The target is ribosome-binding factor A, a bacterial protein that helps the small ribosomal subunit mature, here from the candidate phyla. The site combines a loop of charged and hydrophobic residues with the helices around it.

Target sequence: MQGKRLERVNQLIKEEISMLLQRELKDPRLGFVTVTEVDVTTDLKHAKVYVSVLGSEEQWASSFQALQSARGFVSNWLRRHLDLRATPEIAFRPDRSMEHAAHIQSLLAELRGKPDGERAEP

Starting antibody Fv: VH: QVQLQQSGPRLVRPSQTLSLTCAISGDSISNNAYLWSWIRQSPSRGLEWLGRTAVGFRPFNDYAVSVKSRITVNPDTSRNQFTLQLNSVTPEDTALYYCARDRGYPYYFAIWGQGTLVTVSS VL: QSALTQPASVSGSPGQSITISCTGTSSDIVDDYHLSWYQQHPDKAPKVLLYEVSKRPSGVSSRFSGSKSGNTASLTISGLQAEDQADYHCSSFVSGGTYVFGGGTKLTVL

Computed backbone of the complex, before any changes:
């Protein structure tokens, strides 16, 4: 029962933060970002929010600068838009698993001798 | 030291287009940490934010609802400046016009142009 | 009409404290993260005094303080001085990526 509740809270936080980053946080430092996973503590006091960035290392640094600056704004948004009496403190974490997966696919393509020109990001 | 220098005509006839320029020194219009706003001030309406442009990693514009159908804010990266165009003006558009560097989050304006009083009359 | 309402004028004597209110039409407009205050002397551009309700940028006197309760933000000026005579504006960043300003308050130092 508690595992189903935590899974639902994780999904709600993920959906709200994803929409907030896309439509409401008008910060020019924020690049093209995706919320990949949310991991809230059982006491609901803290949440890790994993974020992937499409682009260069500079875009990663700029995007996380924006996310760190906006943590209070994000927490306040969740308080206003979720039916929870308490909202967790947010910690943004990088998720580099997509870069790792793309790198592995590139290495596999080189072993098969195919051109590797269809990568999603320059 | 960042400075914003405004220029443009101070008298515009009704139904014409109001066009003002804001030149940036000490910073780049392509700086992904900032947006570039226009704000006007009149005795009847006080301060009124009109719109902004962001250039950096993910360009976008935002416009106030009250002028959205008539306004364009254009960046000019080659000249390090941005412009306000307001179409179909009436005497109600008579105001002191300011450009300002928009912080993003936290949301405030610390750097303003000197102001340009634009009169709309026959 | 502005979504932020300020009194048209306030006055005080040197050395007194005065408070200028800024009331929003909803709690979404007056919140802890988006509300700022500006001082404007005649023929000058506005100068930011406070952001996020109560935070002072470098160089702003500690005589300026801010607070909020419900839908109302307050700017308090303590130890009133002649140079505090100016117009004062509140502002908020609102949903949809836009800014709103209050109508402004003229402070007269008696």
């Amino acid at each position: 029962m508690q595992g189903k509740r935590l899974e639902r809270v994780n999904q709600l936080i993920k959906e709200e933060i994803s929409m907030l980053l896309q439509r409401e946080l008008k910060d020019p430092r924020l690049g093209f970002v995706t919320v990949t996973e949310v991991d809230v503590t059982t006491d609901l006091k803290h949440a890790k929010v994993y974020v992937s960035v499409l682009g260069s290392e500079e875009q990663w640094a700029s995007s996380f600068q924006a996310l760190q600056s906006a943590r209070g704004f994000v927490s306040n948004w969740l308080r206003r838009h979720l039916d929870l009496r308490a909202t967790p403190e947010i910690a943004f974490r990088p998720d580099r698993s997509m870069e790792h997966a793309a790198h592995i696919q590139s290495l596999l393509a080189e072993l098969r001798g195919k051109p590797d020109g269809e990568r999603a990001e320059p | 030291q960042v400075q914003l220098q405004q220029s443009g005509p101070r008298l515009v006839r009704p139904s014409q287009t109001l066009s003002l320029t804001c030149a940036i020194s000490g910073d780049s219009i392509s700086n992904n940490a900032y947006l570039w706003s226009w704000i006007r001030q009149s005795p009847s309406r006080g301060l009124e934010w009109l719109g902004r442009t962001a250039v950096g990693f993910r360009p976008f514009n935002d416009y106030a609802v009250s002028v959205k159908s008539r306004i364009t804010v254009n960046p000019d990266t080659s000249r390090n400046q941005f412009t306000l165009q307001l179409n179909s003006v009436t005497p109600e558009d008579t105001a002191l016009y300011y450009c300002a560097r928009d912080r993003g989050y936290p949301y405030y304006f610390a750097i303003w142009g000197q102001g340009t009083l634009v009169t709309v009359s026959s | 009409q502005s979504a932020l309402t300020q009194p048209a004028s306030v006055s005080g004597s040197p050395g007194q404290s005065i408070t200028i209110s800024c009331t929003g039409t909803s709690s979404d407009i007056v919140d802890d993260y988006h509300l700022s205050w500006y001082q404007q002397h005649p023929d000058k551009a506005p100068k930011v005094l406070l952001y996020e309700v109560s935070k002072r940028p470098s160089g702003v006197s500690s005589r300026f303080s801010g607070s909020k309760s419900g839908n109302t933000a307050s700017l308090t000026i303590s130890g009133l001085q002649a140079e505090d005579q100016a117009d004062y504006h509140c502002s908020s960043f609102v949903s949809g990526g836009t800014y709103v300003f209050g109508g402004g308050t003229k402070l007269t130092v008696l």

All structures and changes in binding here are computed from modelled interfaces, and none is measured. Numbering is sequential along each chain, and residues without a heavy-chain or light-chain label belong to the target. Each mutant is built on and compared with the baseline, the best design so far.

Light-chain His34 rests against Phe73. What does isoleucine in its place do?

Prediction: The mutant ranks far better and becomes the baseline. Isoleucine only grazes Phe73, while light-chain Asp31 gains a salt bridge to Arg79 and light-chain Ser95 loses its hydrogen bond to Glu24. A nonpolar neighbour may suit Phe73, though so light a contact hardly explains so large a gain.

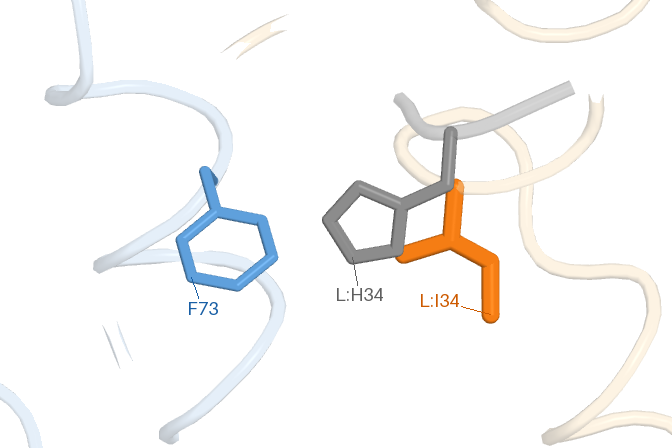
Isoleucine (orange) in place of light-chain His34 (gray), with the target's Phe73 (blue). Dashes in these pictures mark polar contacts in a single prediction; the description keeps to bonds found in a majority of the models.

Light-chain Tyr33 lies against Gly72, Phe73 and Asn76. How does leucine fare there?

Prediction: It ranks far worse, and no reliable binding pose emerges. A flat ring probably fits the helix surface at Gly72 better than a branched side chain.

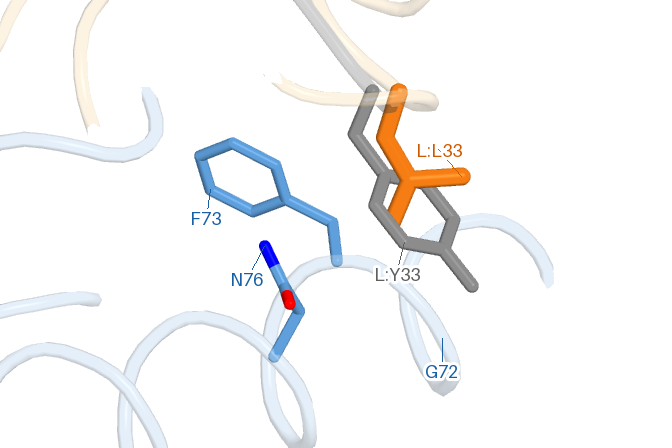
Leucine in place of light-chain Tyr33, overlaid near Gly72, Phe73 and Asn76.

Light-chain Asp31 hydrogen-bonds to Asn76 and pairs with Arg79 and Arg80, while light-chain Gly97 brushes Glu24 and Lys26. What follows from threonine in place of the aspartate and tyrosine in place of the glycine?

Prediction: The pair ranks worse. Threonine only skims Asn76 and Arg79, tyrosine meets Arg23, Glu24 and Trp77, and heavy-chain Arg58 loses its hydrogen bonds to the backbone of Leu30 and Gly31. The lost salt bridges are a plausible cost, but either change could be responsible.

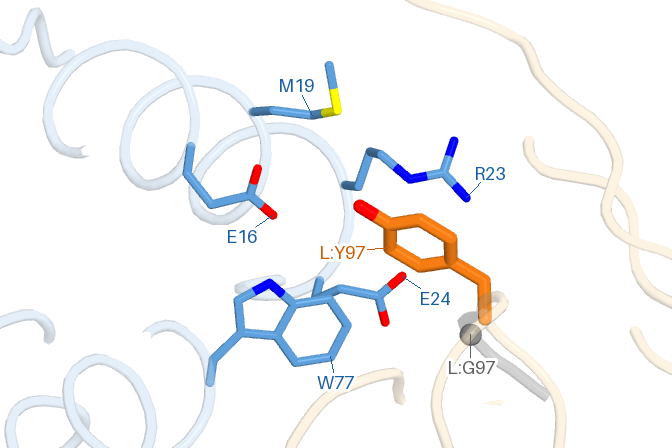
Tyrosine in place of light-chain Gly97, overlaid near Arg23, Glu24 and Trp77.

Heavy-chain Tyr107 contacts Leu25 and Phe73 and hydrogen-bonds to the Leu25 backbone. What happens with phenylalanine in its place?

Prediction: The mutant ranks worse. The antibody is modelled in a different pose, with the new ring against Pro94. The missing hydroxyl may have helped locate the antibody on the target's loop.

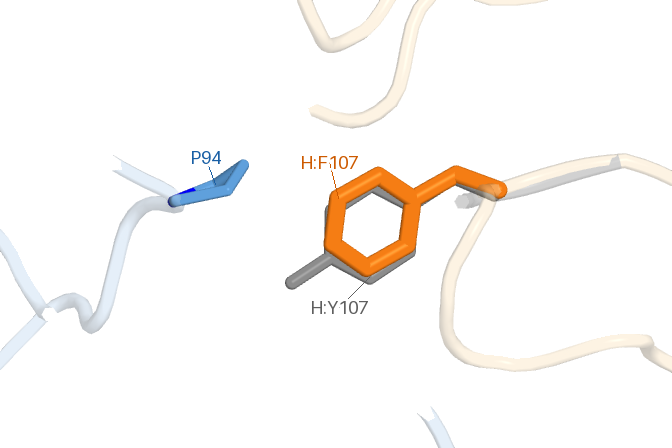
Phenylalanine in place of heavy-chain Tyr107, overlaid near Pro94.

What about methionine in place of heavy-chain Tyr107, at that same contact with Leu25 and Phe73?

Prediction: This ranks far worse than the baseline, with no dependable pose. Methionine lacks both hydroxyl and ring, suggesting that aromatic packing matters alongside the hydrogen bond.

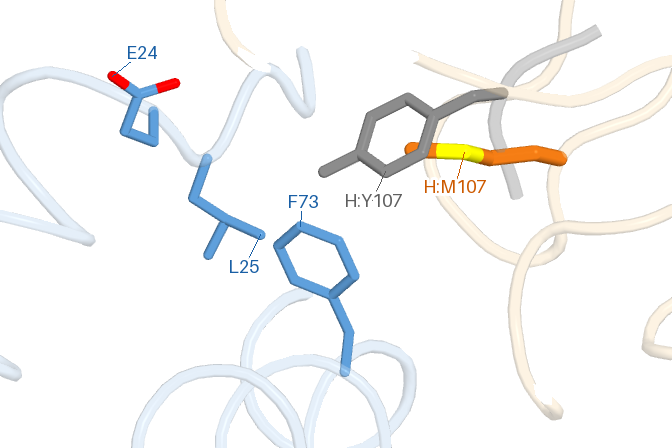
Methionine in place of heavy-chain Tyr107, with Glu24, Leu25 and Phe73.

Heavy-chain Arg52 sits near Lys26, another positive charge. How does valine in place of this arginine compare?

Prediction: Valine ranks worse and makes no lasting target contact. Heavy-chain Tyr105 gains contacts with Leu25 and Lys26 but leaves Ser69, and heavy-chain Tyr107 trades its hold on Leu25 for a hydrogen bond to the Glu24 backbone. Despite its charge, the arginine may help position the neighbouring antibody loop.

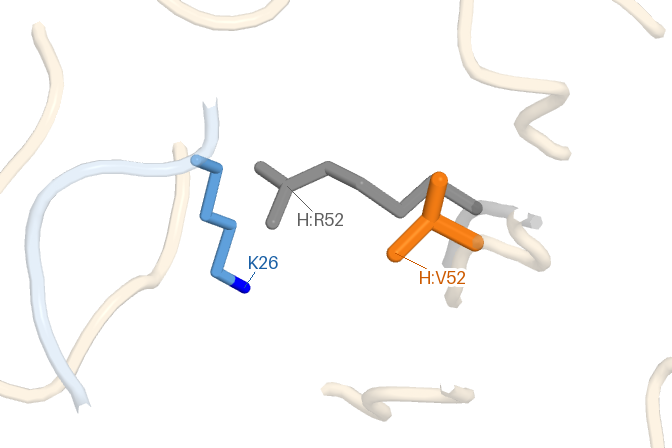
Valine in place of heavy-chain Arg52, with Lys26.

Heavy-chain Asn32 shares a backbone-to-backbone hydrogen bond with Arg29. What results from glycine there, together with serine in place of heavy-chain Arg52 near Lys26?

Prediction: The combination ranks far worse. Glycine keeps the bond and serine has no consistent partner, so the contacts do not explain the size of the drop. Two smaller residues might leave the antibody's loops too loose.

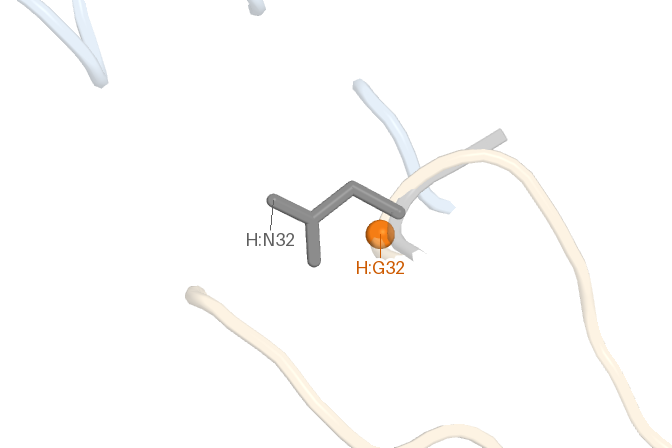
Glycine in place of heavy-chain Asn32, with no target residue near enough to draw.

Heavy-chain Tyr105 presses on Ser69, Ala70 and Phe73, and light-chain Gly97 lightly meets Glu24 and Lys26. What does arginine in place of each do?

Prediction: The mutant ranks far worse and cannot be placed with confidence. Added positive charge may be unwelcome near Lys26 and Arg29, and an aromatic contact is removed too, but the two changes cannot be separated.

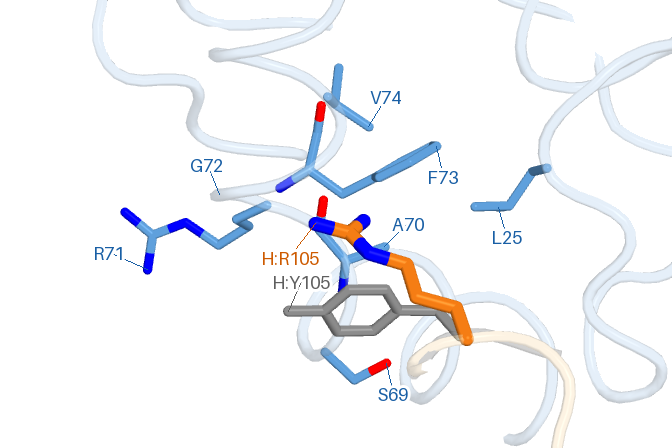
Arginine in place of heavy-chain Tyr105, overlaid near Leu25, Ser69, Ala70 and Phe73.

How does tyrosine in place of light-chain Gly97, beside Glu24 and Lys26, fare on its own?

Prediction: It ranks worse. In an altered pose, tyrosine contacts Gln68, Arg71 and Ala91 and hydrogen-bonds to the Phe92 backbone. This change is thus unfavourable even with light-chain Asp31 intact, perhaps because the antibody loop accommodates bulk poorly.

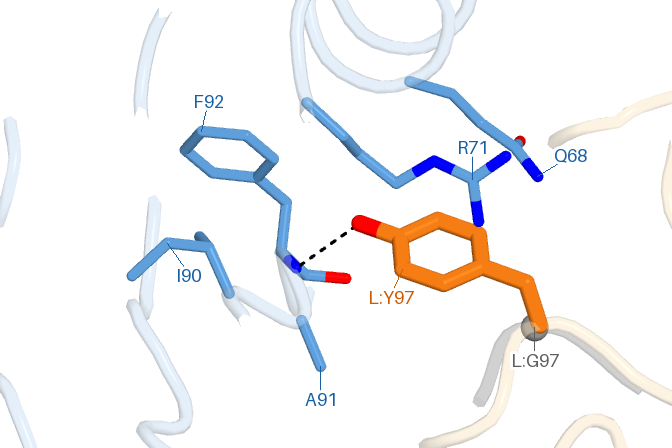
Tyrosine in place of light-chain Gly97, overlaid near Gln68, Arg71, Ala91 and Phe92.

Heavy-chain Gly104 skims Lys26, Asp27 and Pro28, while heavy-chain Tyr107 holds Leu25 and Phe73. What about arginine in place of the glycine and proline in place of the tyrosine?

Prediction: Together they rank far worse, leaving the pose uncertain. Losing this tyrosine was already costly alone. Proline may also distort the loop, and arginine may crowd it.

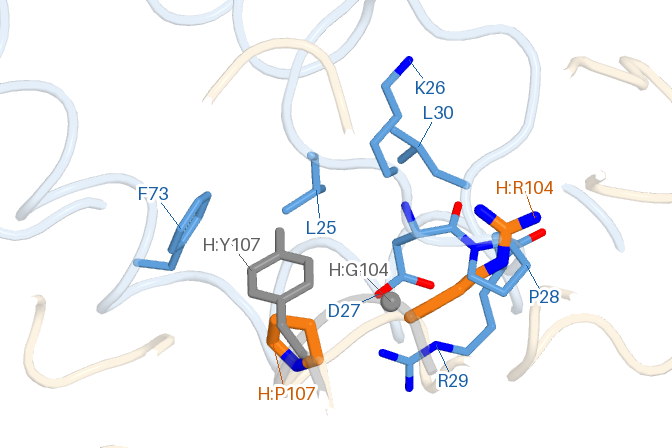
Arginine in place of heavy-chain Gly104 and proline in place of heavy-chain Tyr107, overlaid near Leu25 through Leu30 and Phe73.

Light-chain Ile29 has no regular contact with the target. What does phenylalanine in its place bring?

Prediction: The design ranks worse. The new residue's backbone hydrogen-bonds to Arg80, and light-chain Val30 and light-chain Asp31 gain packing against Phe73, but the aspartate loses its salt bridge to Arg79. The larger ring probably reshapes the loop at a cost the added contacts do not repay.

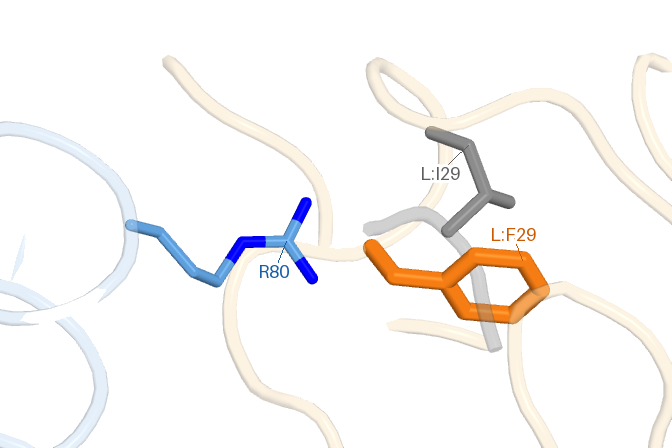
Phenylalanine in place of light-chain Ile29, with Arg80.

Light-chain Gly97 borders both acidic Glu24 and basic Lys26. How does lysine do there?

Prediction: Lysine ranks worse and finds no stable partner. Some contacts form elsewhere, but heavy-chain Arg58 loses its bond to Leu30 and heavy-chain Tyr107 its packing against Leu25. Taken with the tyrosine result, this suggests that glycine's small size or backbone freedom matters.

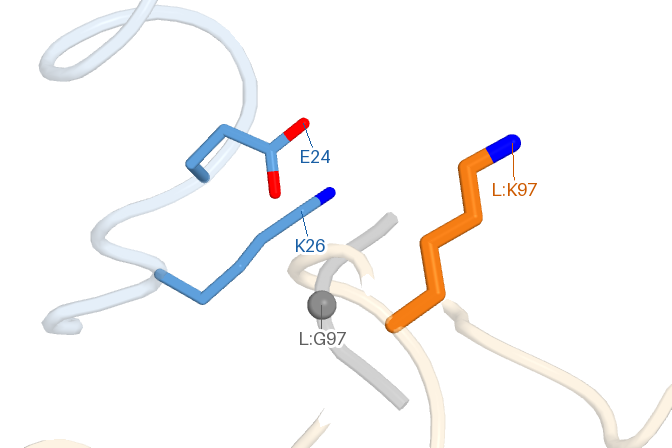
Lysine in place of light-chain Gly97, with Glu24 and Lys26.

Heavy-chain Ala33 grazes Pro28 and Arg29, and heavy-chain Tyr105 lies on Ser69, Ala70 and Phe73. What comes of aspartate in place of the alanine and phenylalanine in place of the tyrosine?

Prediction: This mutant ranks better, and both changes enter the baseline. Phenylalanine keeps the ring's contacts while its backbone hydrogen-bonds to Asp27 and Arg29. Aspartate still only brushes Pro28 and Arg29, though its charge may complement the arginine. Either change, or both, could account for the gain.

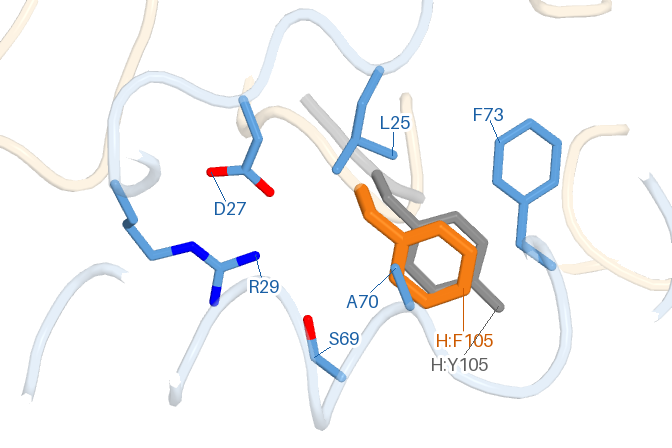
Phenylalanine in place of heavy-chain Tyr105, with Asp27, Arg29, Ser69, Ala70 and Phe73.

Heavy-chain Arg103 lies near the like-charged Arg29, and light-chain Tyr33 covers Gly72, Phe73 and Asn76. What happens with tryptophan in place of that heavy-chain arginine and leucine in place of the tyrosine?

Prediction: The result ranks far worse, without a trustworthy pose. The leucine did similar damage alone, so little can be concluded about tryptophan.

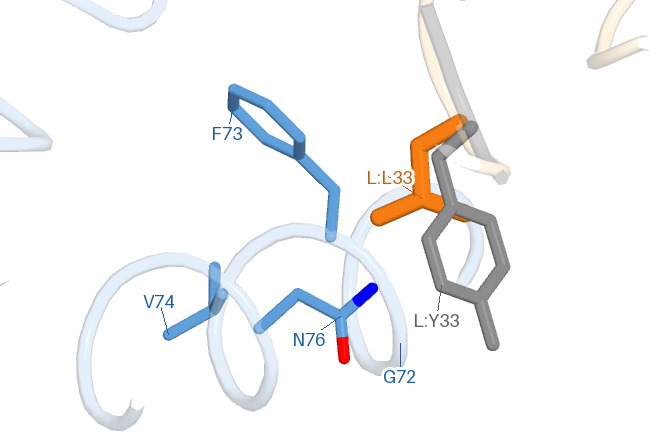
Leucine in place of light-chain Tyr33, overlaid near Gly72, Phe73, Val74 and Asn76.

The best design carries isoleucine in place of light-chain His34, aspartate in place of heavy-chain Ala33 and phenylalanine in place of heavy-chain Tyr105. It ranks far better than the start, with a confidently predicted interface.

Its sequence: VH: QVQLQQSGPRLVRPSQTLSLTCAISGDSISNNDYLWSWIRQSPSRGLEWLGRTAVGFRPFNDYAVSVKSRITVNPDTSRNQFTLQLNSVTPEDTALYYCARDRGFPYYFAIWGQGTLVTVSS VL: QSALTQPASVSGSPGQSITISCTGTSSDIVDDYILSWYQQHPDKAPKVLLYEVSKRPSGVSSRFSGSKSGNTASLTISGLQAEDQADYHCSSFVSGGTYVFGGGTKLTVL

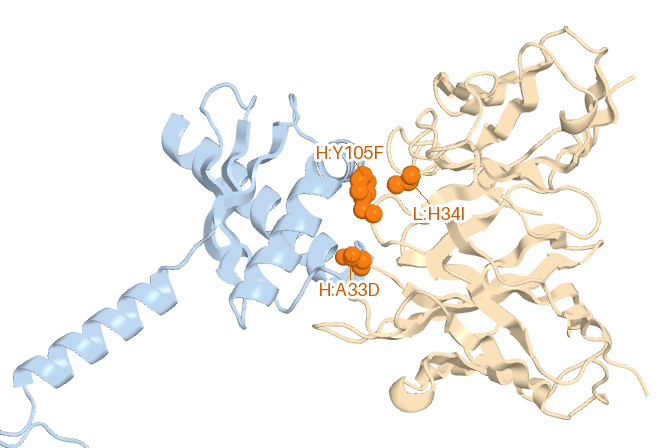
The final complex, with the target pale blue, the antibody pale orange and side chains that differ from the start as orange spheres.

Against this target, the predictions favor surrounding Phe73 with aromatic and nonpolar side chains: light-chain Tyr33, light-chain Ile34, heavy-chain Phe105 (tested only together with heavy-chain Asp33) and heavy-chain Tyr107, which also hydrogen-bonds to Leu25. They favor acidic partners for basic residues, with light-chain Asp31 at Arg80 and heavy-chain Asp62 at Lys26. The best design also holds the backbone of the target's loop through heavy-chain Asn32 and heavy-chain Arg58.

The predictions argue against replacing light-chain Tyr33 or heavy-chain Tyr107, enlarging light-chain Gly97 or light-chain Ile29, and shrinking heavy-chain Arg52 merely because it sits near a like charge.